The target was CutA1, a divalent ion tolerance protein from Coraliomargarita, and the binder was a nanobody.

The target's sequence: MSTGLCIGWTTIGSESAACELARELIACGLVACVQLEGPVRSMYKWDGRLCDEVEWRLMLKFAEAQSEAVEAKILHLHPYVTPEWVVVRADQVSLQYLNWVLGE

The starting nanobody: QVQLQESGGGLVQAGGSLRLSCAASERNLNDYVVGWFRQAPGREREFLAQIRLSNDLPYYAESVKDRTTISRDNAKNTVYLEMNNLNADDTGIYFCAATRRQPSFSAPQYKYWGQGTQVTVSS

Backbone model:
């Protein structure tokens, strides 16, 4: 069974944009944590072309109960028209950390 | 196909302001982002700002965000760029561009481009 903790990822094309998005996500109270990582090199095919770009990655930790609200917020706030949003459920989490994420 | 037409360029005094318009031929751009770029002589096109038309969400390049506003008038199907406190480094050709598929901010992601409008900042 799931621990009730979710991890989600998105990327964005500048460090300042990543910081701005992270602040808004924390301020809305839907996520426990946002970690910024970068620069990362994003390589993908788009519109028939190979793209190779520098981005910053955001990793979010939040309660599964909040998952739909978090997704809606990401899609609303993210400046891209086609942003990445990928979520996994954590199988194992230390109890104290889990209690913190879930607000217990 | 989206056709874009910039207007509002010309001579501006240093310390002054500009207001550029980007008129779009297509009426329904809800799935699009419209951005503004500029190209100074001998340089690459530089991203300035964009607005996501589904929710009027603006985004600004760090270098200009403190003096720049992007906005949209849906009734006129027009996107505006306002920039204050101009200096000689702001001289260049200003382009609007649009795309409906955007995984990044970079110029190659923008599919449709206007012809450009010249802005010249004098002392």
């Amino acid at each position: 069974m799931s621990t009730g903790l979710c991890i989600g990822w998105t990327t964005i094309g500048s460090e300042s944009a990543a910081c701005e998005l992270a602040r808004e996500l924390i301020a809305c109270g839907l996520v426990a944590c946002v970690q910024l990582e970068g620069p990362v090199r994003s390589m993908y095919k788009w519109d028939g072309r190979l793209c190779d770009e520098v981005e910053w990655r955001l990793m979010l930790k939040f309660a599964e109960a909040q998952s739909e609200a978090v997704e809606a917020k990401i899609l609303h706030l993210h400046p891209y028209v086609t942003p990445e949003w990928v979520v996994v459920r954590a199988d194992q989490v230390s109890l104290q950390y889990l209690n913190w994420v879930l607000g217990e | 196909q989206v056709q874009l037409q910039e207007s509002g360029g010309g001579l501006v005094q240093a310390g002054g302001s500009l207001r550029l318009s980007c008129a779009a031929s297509e009426r329904n751009l809800n799935d699009y982002v419209v951005g503004w770029f500029r190209q100074a002589p001998g340089r690459e096109r530089e991203f300035l700002a964009q607005i996501r038309l589904s929710n009027d969400l603006p985004y600004y390049a760090e270098s200009v965000k403190d003096r720049t506003t992007i906005s949209r008038d849906n009734a006129k199907n027009t996107v505006y760029l306002e920039m204050n406190n101009l200096n000689a480094d702001d001289t260049g050709i200003y382009f609007c561009a649009a795309t409906r598929r955007q995984p990044s901010f970079s110029a190659p992601q923008y599919k449709y481009w206007g012809q450009g409008t010249q802005v010249t900042v004098s002392s």

The site spanned strands bearing the target's Tyr44, Trp46, Glu53 and Glu55, a loop from His78 to Glu84, and the stretch around Gly13. Residues were numbered sequentially along each chain, without an antibody numbering scheme. All structures and binding effects here came from computation rather than measurement.

Each trial was compared with the reference, the best design up to that point. At first this was the starting nanobody, which could not be placed reliably on the target.

The first trial put histidine in place of Ser106, in the binder's CDR3, and was predicted to be deleterious. Neither version had a dependable position on the target, so contacts could not explain the difference.

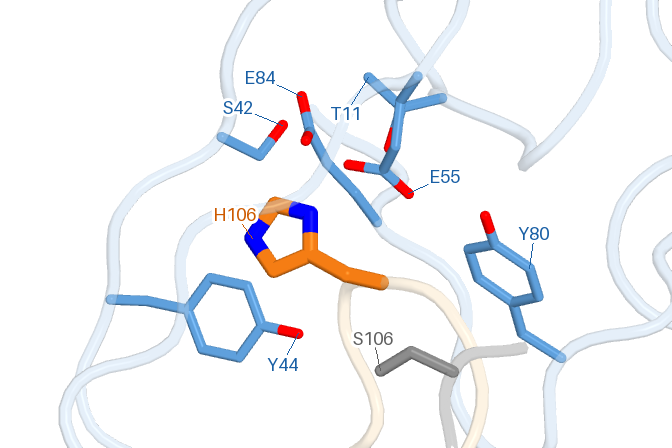
Histidine in place of Ser106 near the target's Tyr44, Glu55 and Tyr80, with the old binder laid onto the new pose, the old side chain gray, the new one orange and target residues blue. The close-ups each come from a single predicted structure, whose polar contacts are dashed; the discussion ignores those that don't recur across predictions.

Next came asparagine in place of Gln102 and arginine in place of Pro103, a pair predicted to stabilize the complex. A defined binding mode now appeared. Asn102 lay against the target's Tyr80, paired backbone to backbone with Val81 and Thr82, and made a further hydrogen bond to Val81's backbone. Arg103 rested on the target's Tyr44 and Trp46, hydrogen-bonded to Thr11 and formed a salt bridge with Glu55. Arginine suits such a surface, since its flat, positive tip can meet both rings and carboxylates. The credit could not be divided, and the pair became the reference.

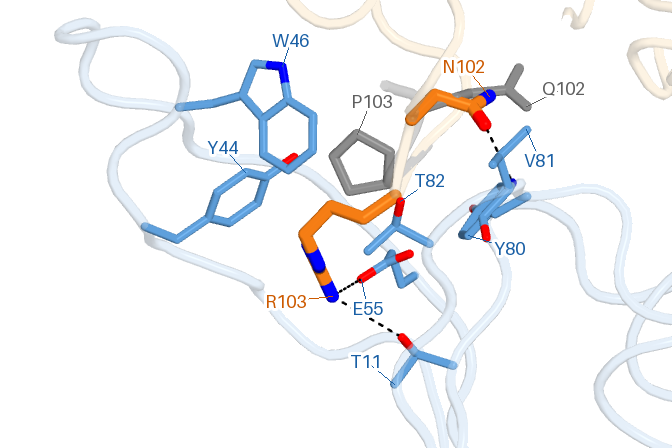
Asparagine in place of Gln102 and arginine in place of Pro103, with the target's Tyr44, Trp46, Glu55 and Val81.

Arginine in place of Asn102 was predicted to be strongly deleterious. Where asparagine had held the target's Val81 and Thr82, no reliable arrangement remained. A long side chain perhaps could not fit where the backbones ran so close.

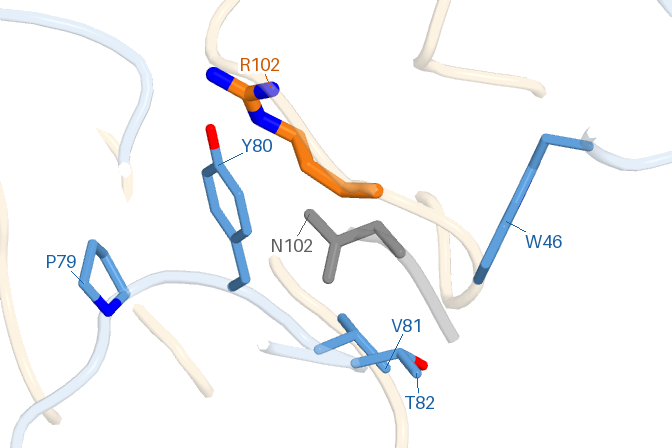
Arginine in place of Asn102, with the target's Tyr80, Val81 and Thr82.

With lysine in place of Asn102, the prediction was a greatly destabilized complex. The binder's position again became uncertain. Lysine is slimmer than arginine, but also long and charged, and probably could not reproduce asparagine's short reach to the target's backbone.

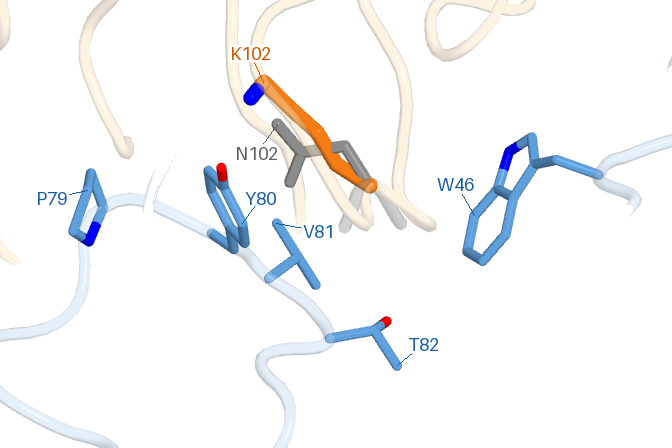
Lysine in place of Asn102, with the target's Tyr80, Val81 and Thr82.

The fifth trial combined glutamate in place of Arg103 with leucine in place of Ser106, and was predicted to be highly deleterious. No credible placement survived. Glutamate would bring negative charge to the target's Glu55, while leucine could not keep serine's side-chain hydrogen bond to the target's Glu53. Either might have been responsible.

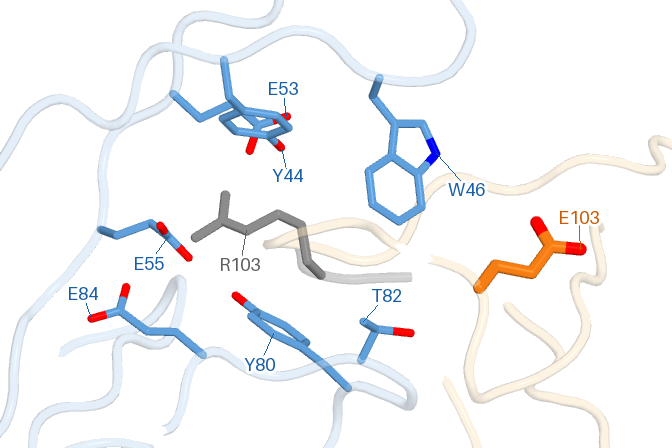
Glutamate in place of Arg103 near the target's Glu53, Glu55 and Glu84, with the variant laid onto the earlier design's pose.

Tyrosine in place of Phe105 was predicted to be beneficial. Phenylalanine had leaned on the target's Gly13, Pro79 and Tyr80. Tyrosine kept only Gly13 of these, but hydrogen-bonded to the backbone of Val54, so its hydroxyl plausibly anchored the ring. The binder's Tyr59 also gained a hydrogen bond to the target's Gly13 backbone. This design became the reference.

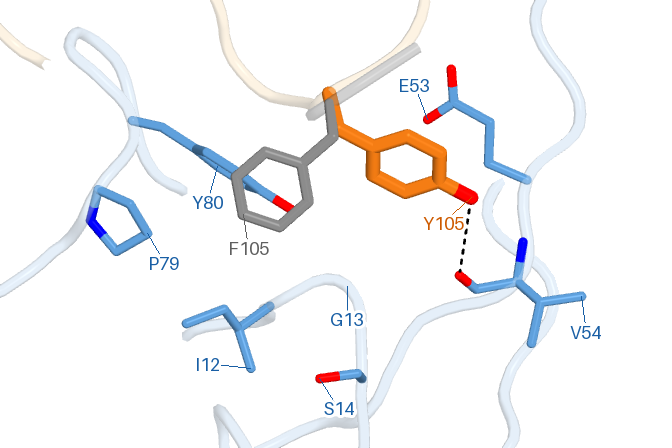
Tyrosine in place of Phe105, with the target's Gly13, Val54, Pro79 and Tyr80.

Phenylalanine in place of Leu57, in CDR2, together with tyrosine in place of Asn102, was predicted to destabilize the complex severely. Leucine had touched the target's Pro79, and asparagine its Tyr80 to Thr82. With both rings introduced, the binder could not be located reliably; either might have crowded that loop.

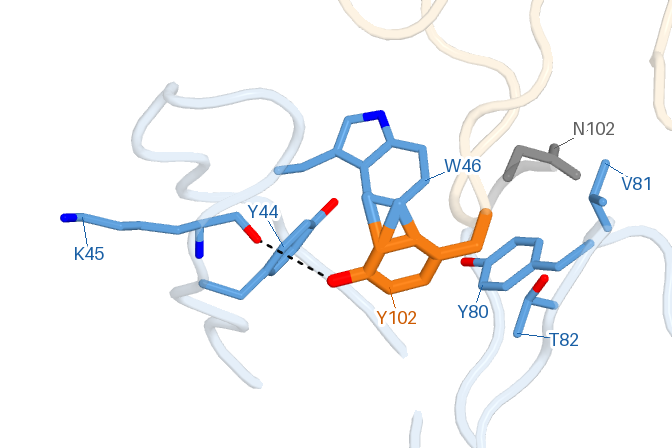
Tyrosine in place of Asn102, with the target's Trp46, Tyr80 and Val81.

For tryptophan in place of Asn102, the predicted effect was strongly deleterious. The pairing with the target's Val81 and Thr82 gave way to an uncertain arrangement. Tryptophan is uncharged, suggesting that bulk alone could disrupt this position.

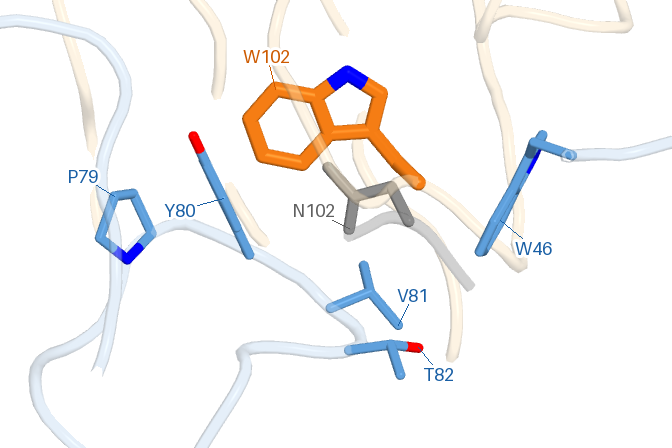
Tryptophan in place of Asn102, with the target's Trp46, Tyr80 and Val81.

The ninth trial placed isoleucine in place of Arg52 and phenylalanine in place of Arg103, and the complex was predicted to be far less stable. Arg52 had hydrogen-bonded to the target's backbone at Leu75, His76 and His78, while Arg103 had bridged to the target's Glu55 and Glu84. Hydrophobic side chains could supply neither interaction, which might explain why no dependable binding mode emerged, though the effects were not separated.

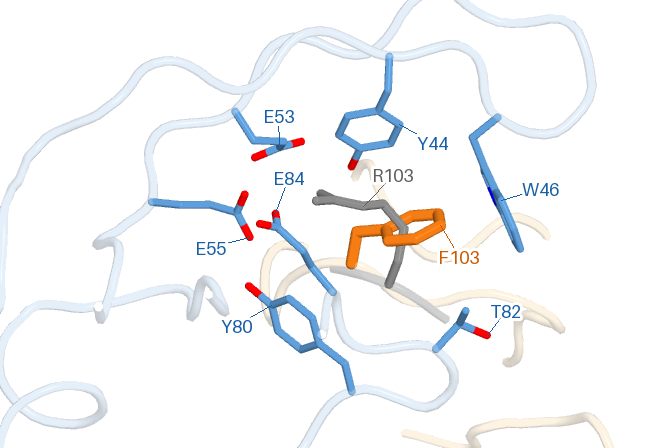
Phenylalanine in place of Arg103, with the target's Tyr44, Trp46, Glu55 and Glu84.

Glutamate in place of Asn102 was predicted to be very deleterious. The hold on the target's Tyr80 to Thr82 could no longer be modelled with confidence. Since both charges had fared badly, asparagine's compact, neutral amide seemed to be what suited this spot.

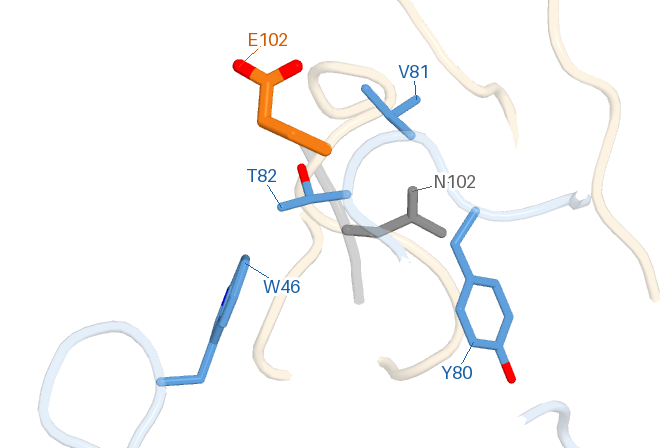
Glutamate in place of Asn102 near the target's Tyr80, Val81 and Thr82, with the variant laid onto the earlier design's pose.

Asparagine in place of Arg101 was predicted to stabilize the complex. Arginine had rested on the target's Trp46 and formed a salt bridge with Asp47. Asparagine gave up the bridge but kept Trp46, touched Val81 and hydrogen-bonded to Thr82. Closer engagement of that loop apparently outweighed both the bridge and a lost hydrogen bond from the binder's Arg52 to the target's His76. The substitution was carried forward.

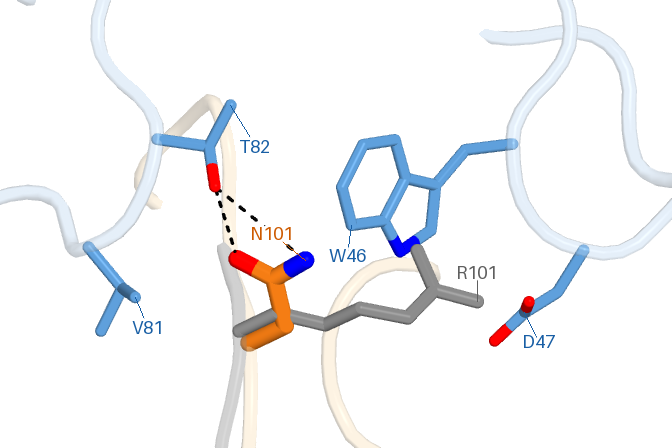
Asparagine in place of Arg101, with the target's Trp46, Asp47, Val81 and Thr82.

Lysine in place of Tyr59, in CDR2, was predicted to destabilize the complex greatly. Tyrosine had covered the target's Ile12, Ala17 and Pro79 and hydrogen-bonded to Gly13's backbone. Lysine retained only Pro79, adding a salt bridge to the target's Glu20. The binder's Lys65 and Tyr105 also lost hydrogen bonds to the target's Ser16 and Val54, respectively. A charge seemed a poor exchange on this largely nonpolar patch.

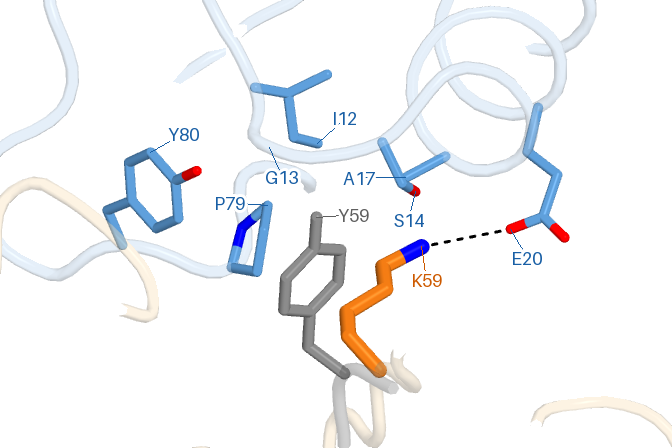
Lysine in place of Tyr59, with the target's Ile12, Ala17, Glu20 and Pro79.

Alanine in place of Val33, in CDR1, with leucine in place of Tyr59, was predicted to be deleterious. Valine and alanine alike only grazed the target's Val81. Leucine lay against the target's Gly13, Ser14, Pro79 and Tyr80, without tyrosine's hydrogen bond. The binder's Glu62 shifted its bonding to the target's backbone at Glu15 and Ser16, and the binder's Asn101 lost touch with Val81. These mixed changes singled out neither substitution.

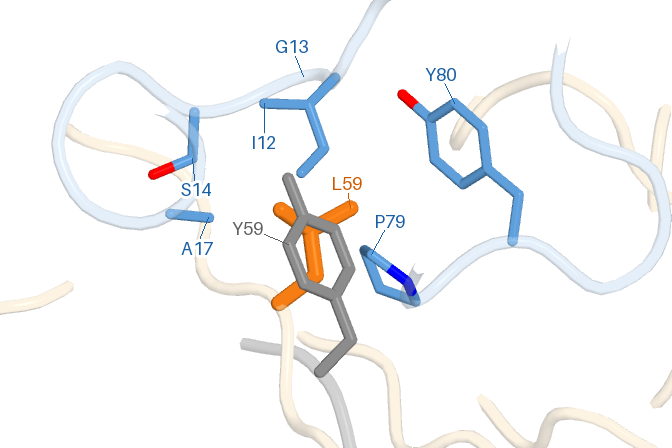
Leucine in place of Tyr59, with the target's Gly13, Ser14, Pro79 and Tyr80.

Leucine in place of Asn102 and methionine in place of Ser104 were together predicted to be severely deleterious. The binder had no settled position. Leucine resembles asparagine in size but lacks its amide, and methionine lacks the hydroxyl with which serine had bonded to the target's Glu53. Either lost polarity or added bulk could have mattered.

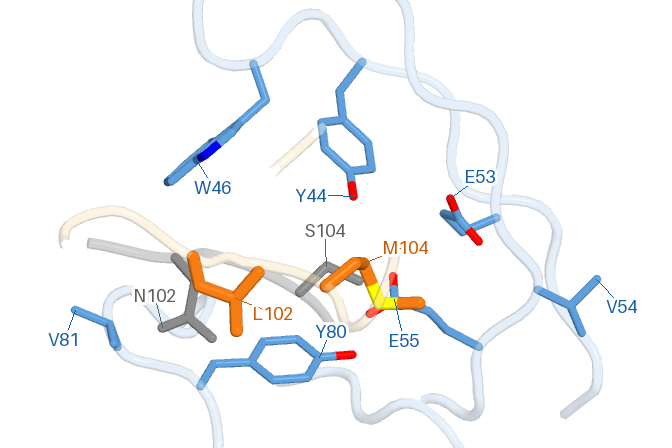
Leucine in place of Asn102 and methionine in place of Ser104, with the target's Tyr44, Glu53, Tyr80 and Val81.

With methionine in place of Leu57 and lysine in place of Ser104, a large destabilization was predicted. Leucine had only brushed the target's His76 to Pro79. Lysine might have been expected to complement the target's Glu53, serine's partner, yet no trustworthy placement resulted. Room at position 104 was perhaps limited, although neither substitution was tested alone.

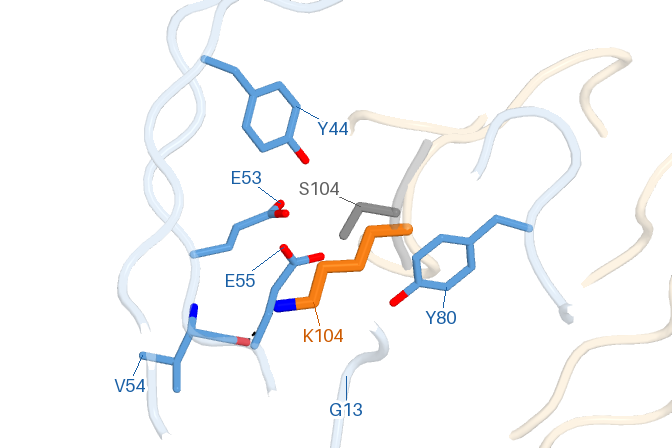
Lysine in place of Ser104, with the target's Tyr44, Glu53 and Glu55.

Leucine in place of Tyr59, paired with glycine in place of Ser104, was predicted to be beneficial. Leucine sat against the target's Gly13 and Pro79. Glycine surrendered serine's hydrogen bond and only skimmed the target's Tyr44, Glu53 and Tyr80. Meanwhile the binder's Arg52 gained contact with the target's Pro79 and Tyr80, and its Leu57 with His78, although its Lys65 lost the bond to Ser16. Glycine's smallness or flexibility perhaps let the binder settle closer. Leu59 had now appeared in pairs with opposite outcomes, so its own contribution remained uncertain. Both substitutions were kept.

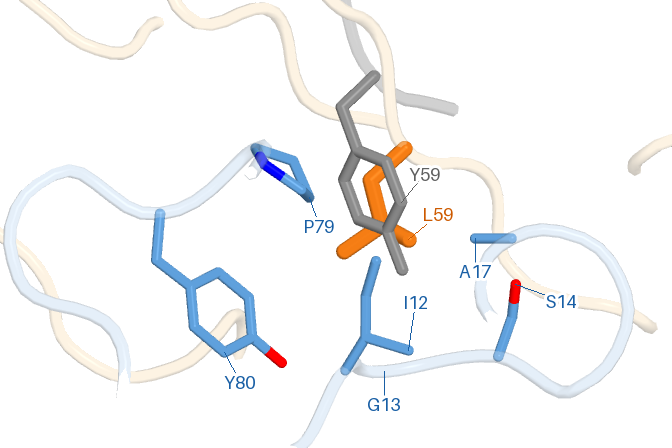
Leucine in place of Tyr59, with the target's Gly13, Ala17, Pro79 and Tyr80.

That design was the best overall, carrying Leu59, Asn101, Asn102, Arg103, Gly104 and Tyr105. It was predicted to bind far better than the start, with a confidently modelled interface.

The final sequence: QVQLQESGGGLVQAGGSLRLSCAASERNLNDYVVGWFRQAPGREREFLAQIRLSNDLPLYAESVKDRTTISRDNAKNTVYLEMNNLNADDTGIYFCAATRNNRGYSAPQYKYWGQGTQVTVSS

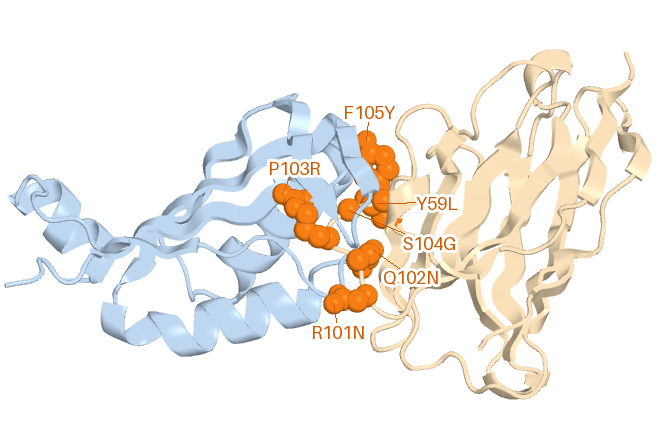
The whole final complex, with the target pale blue, the binder pale orange and side chains that differ from the start as orange spheres.

For this target, the predictions favored a CDR3 with short, neutral amides at binder positions 101 and 102, against the target's Val81 and Thr82. They favored arginine at 103, meeting the target's Tyr44, Trp46, Glu55 and Glu84, then a very small residue at 104 and tyrosine at 105, reaching the target's Val54 backbone. The binder's Ser106 and Gln109 added hydrogen bonds to the target's Glu53. In CDR2, the favored designs kept Arg52 bonded to the target's backbone around His78, with leucine at 57 and leucine or tyrosine at 59 covering the target's Pro79.

The clearest things to avoid were long, bulky or charged side chains at binder position 102 and lysine at 59. On the weaker evidence of paired substitutions, the predictions also disfavored removing Arg52 or Arg103, or enlarging residue 104.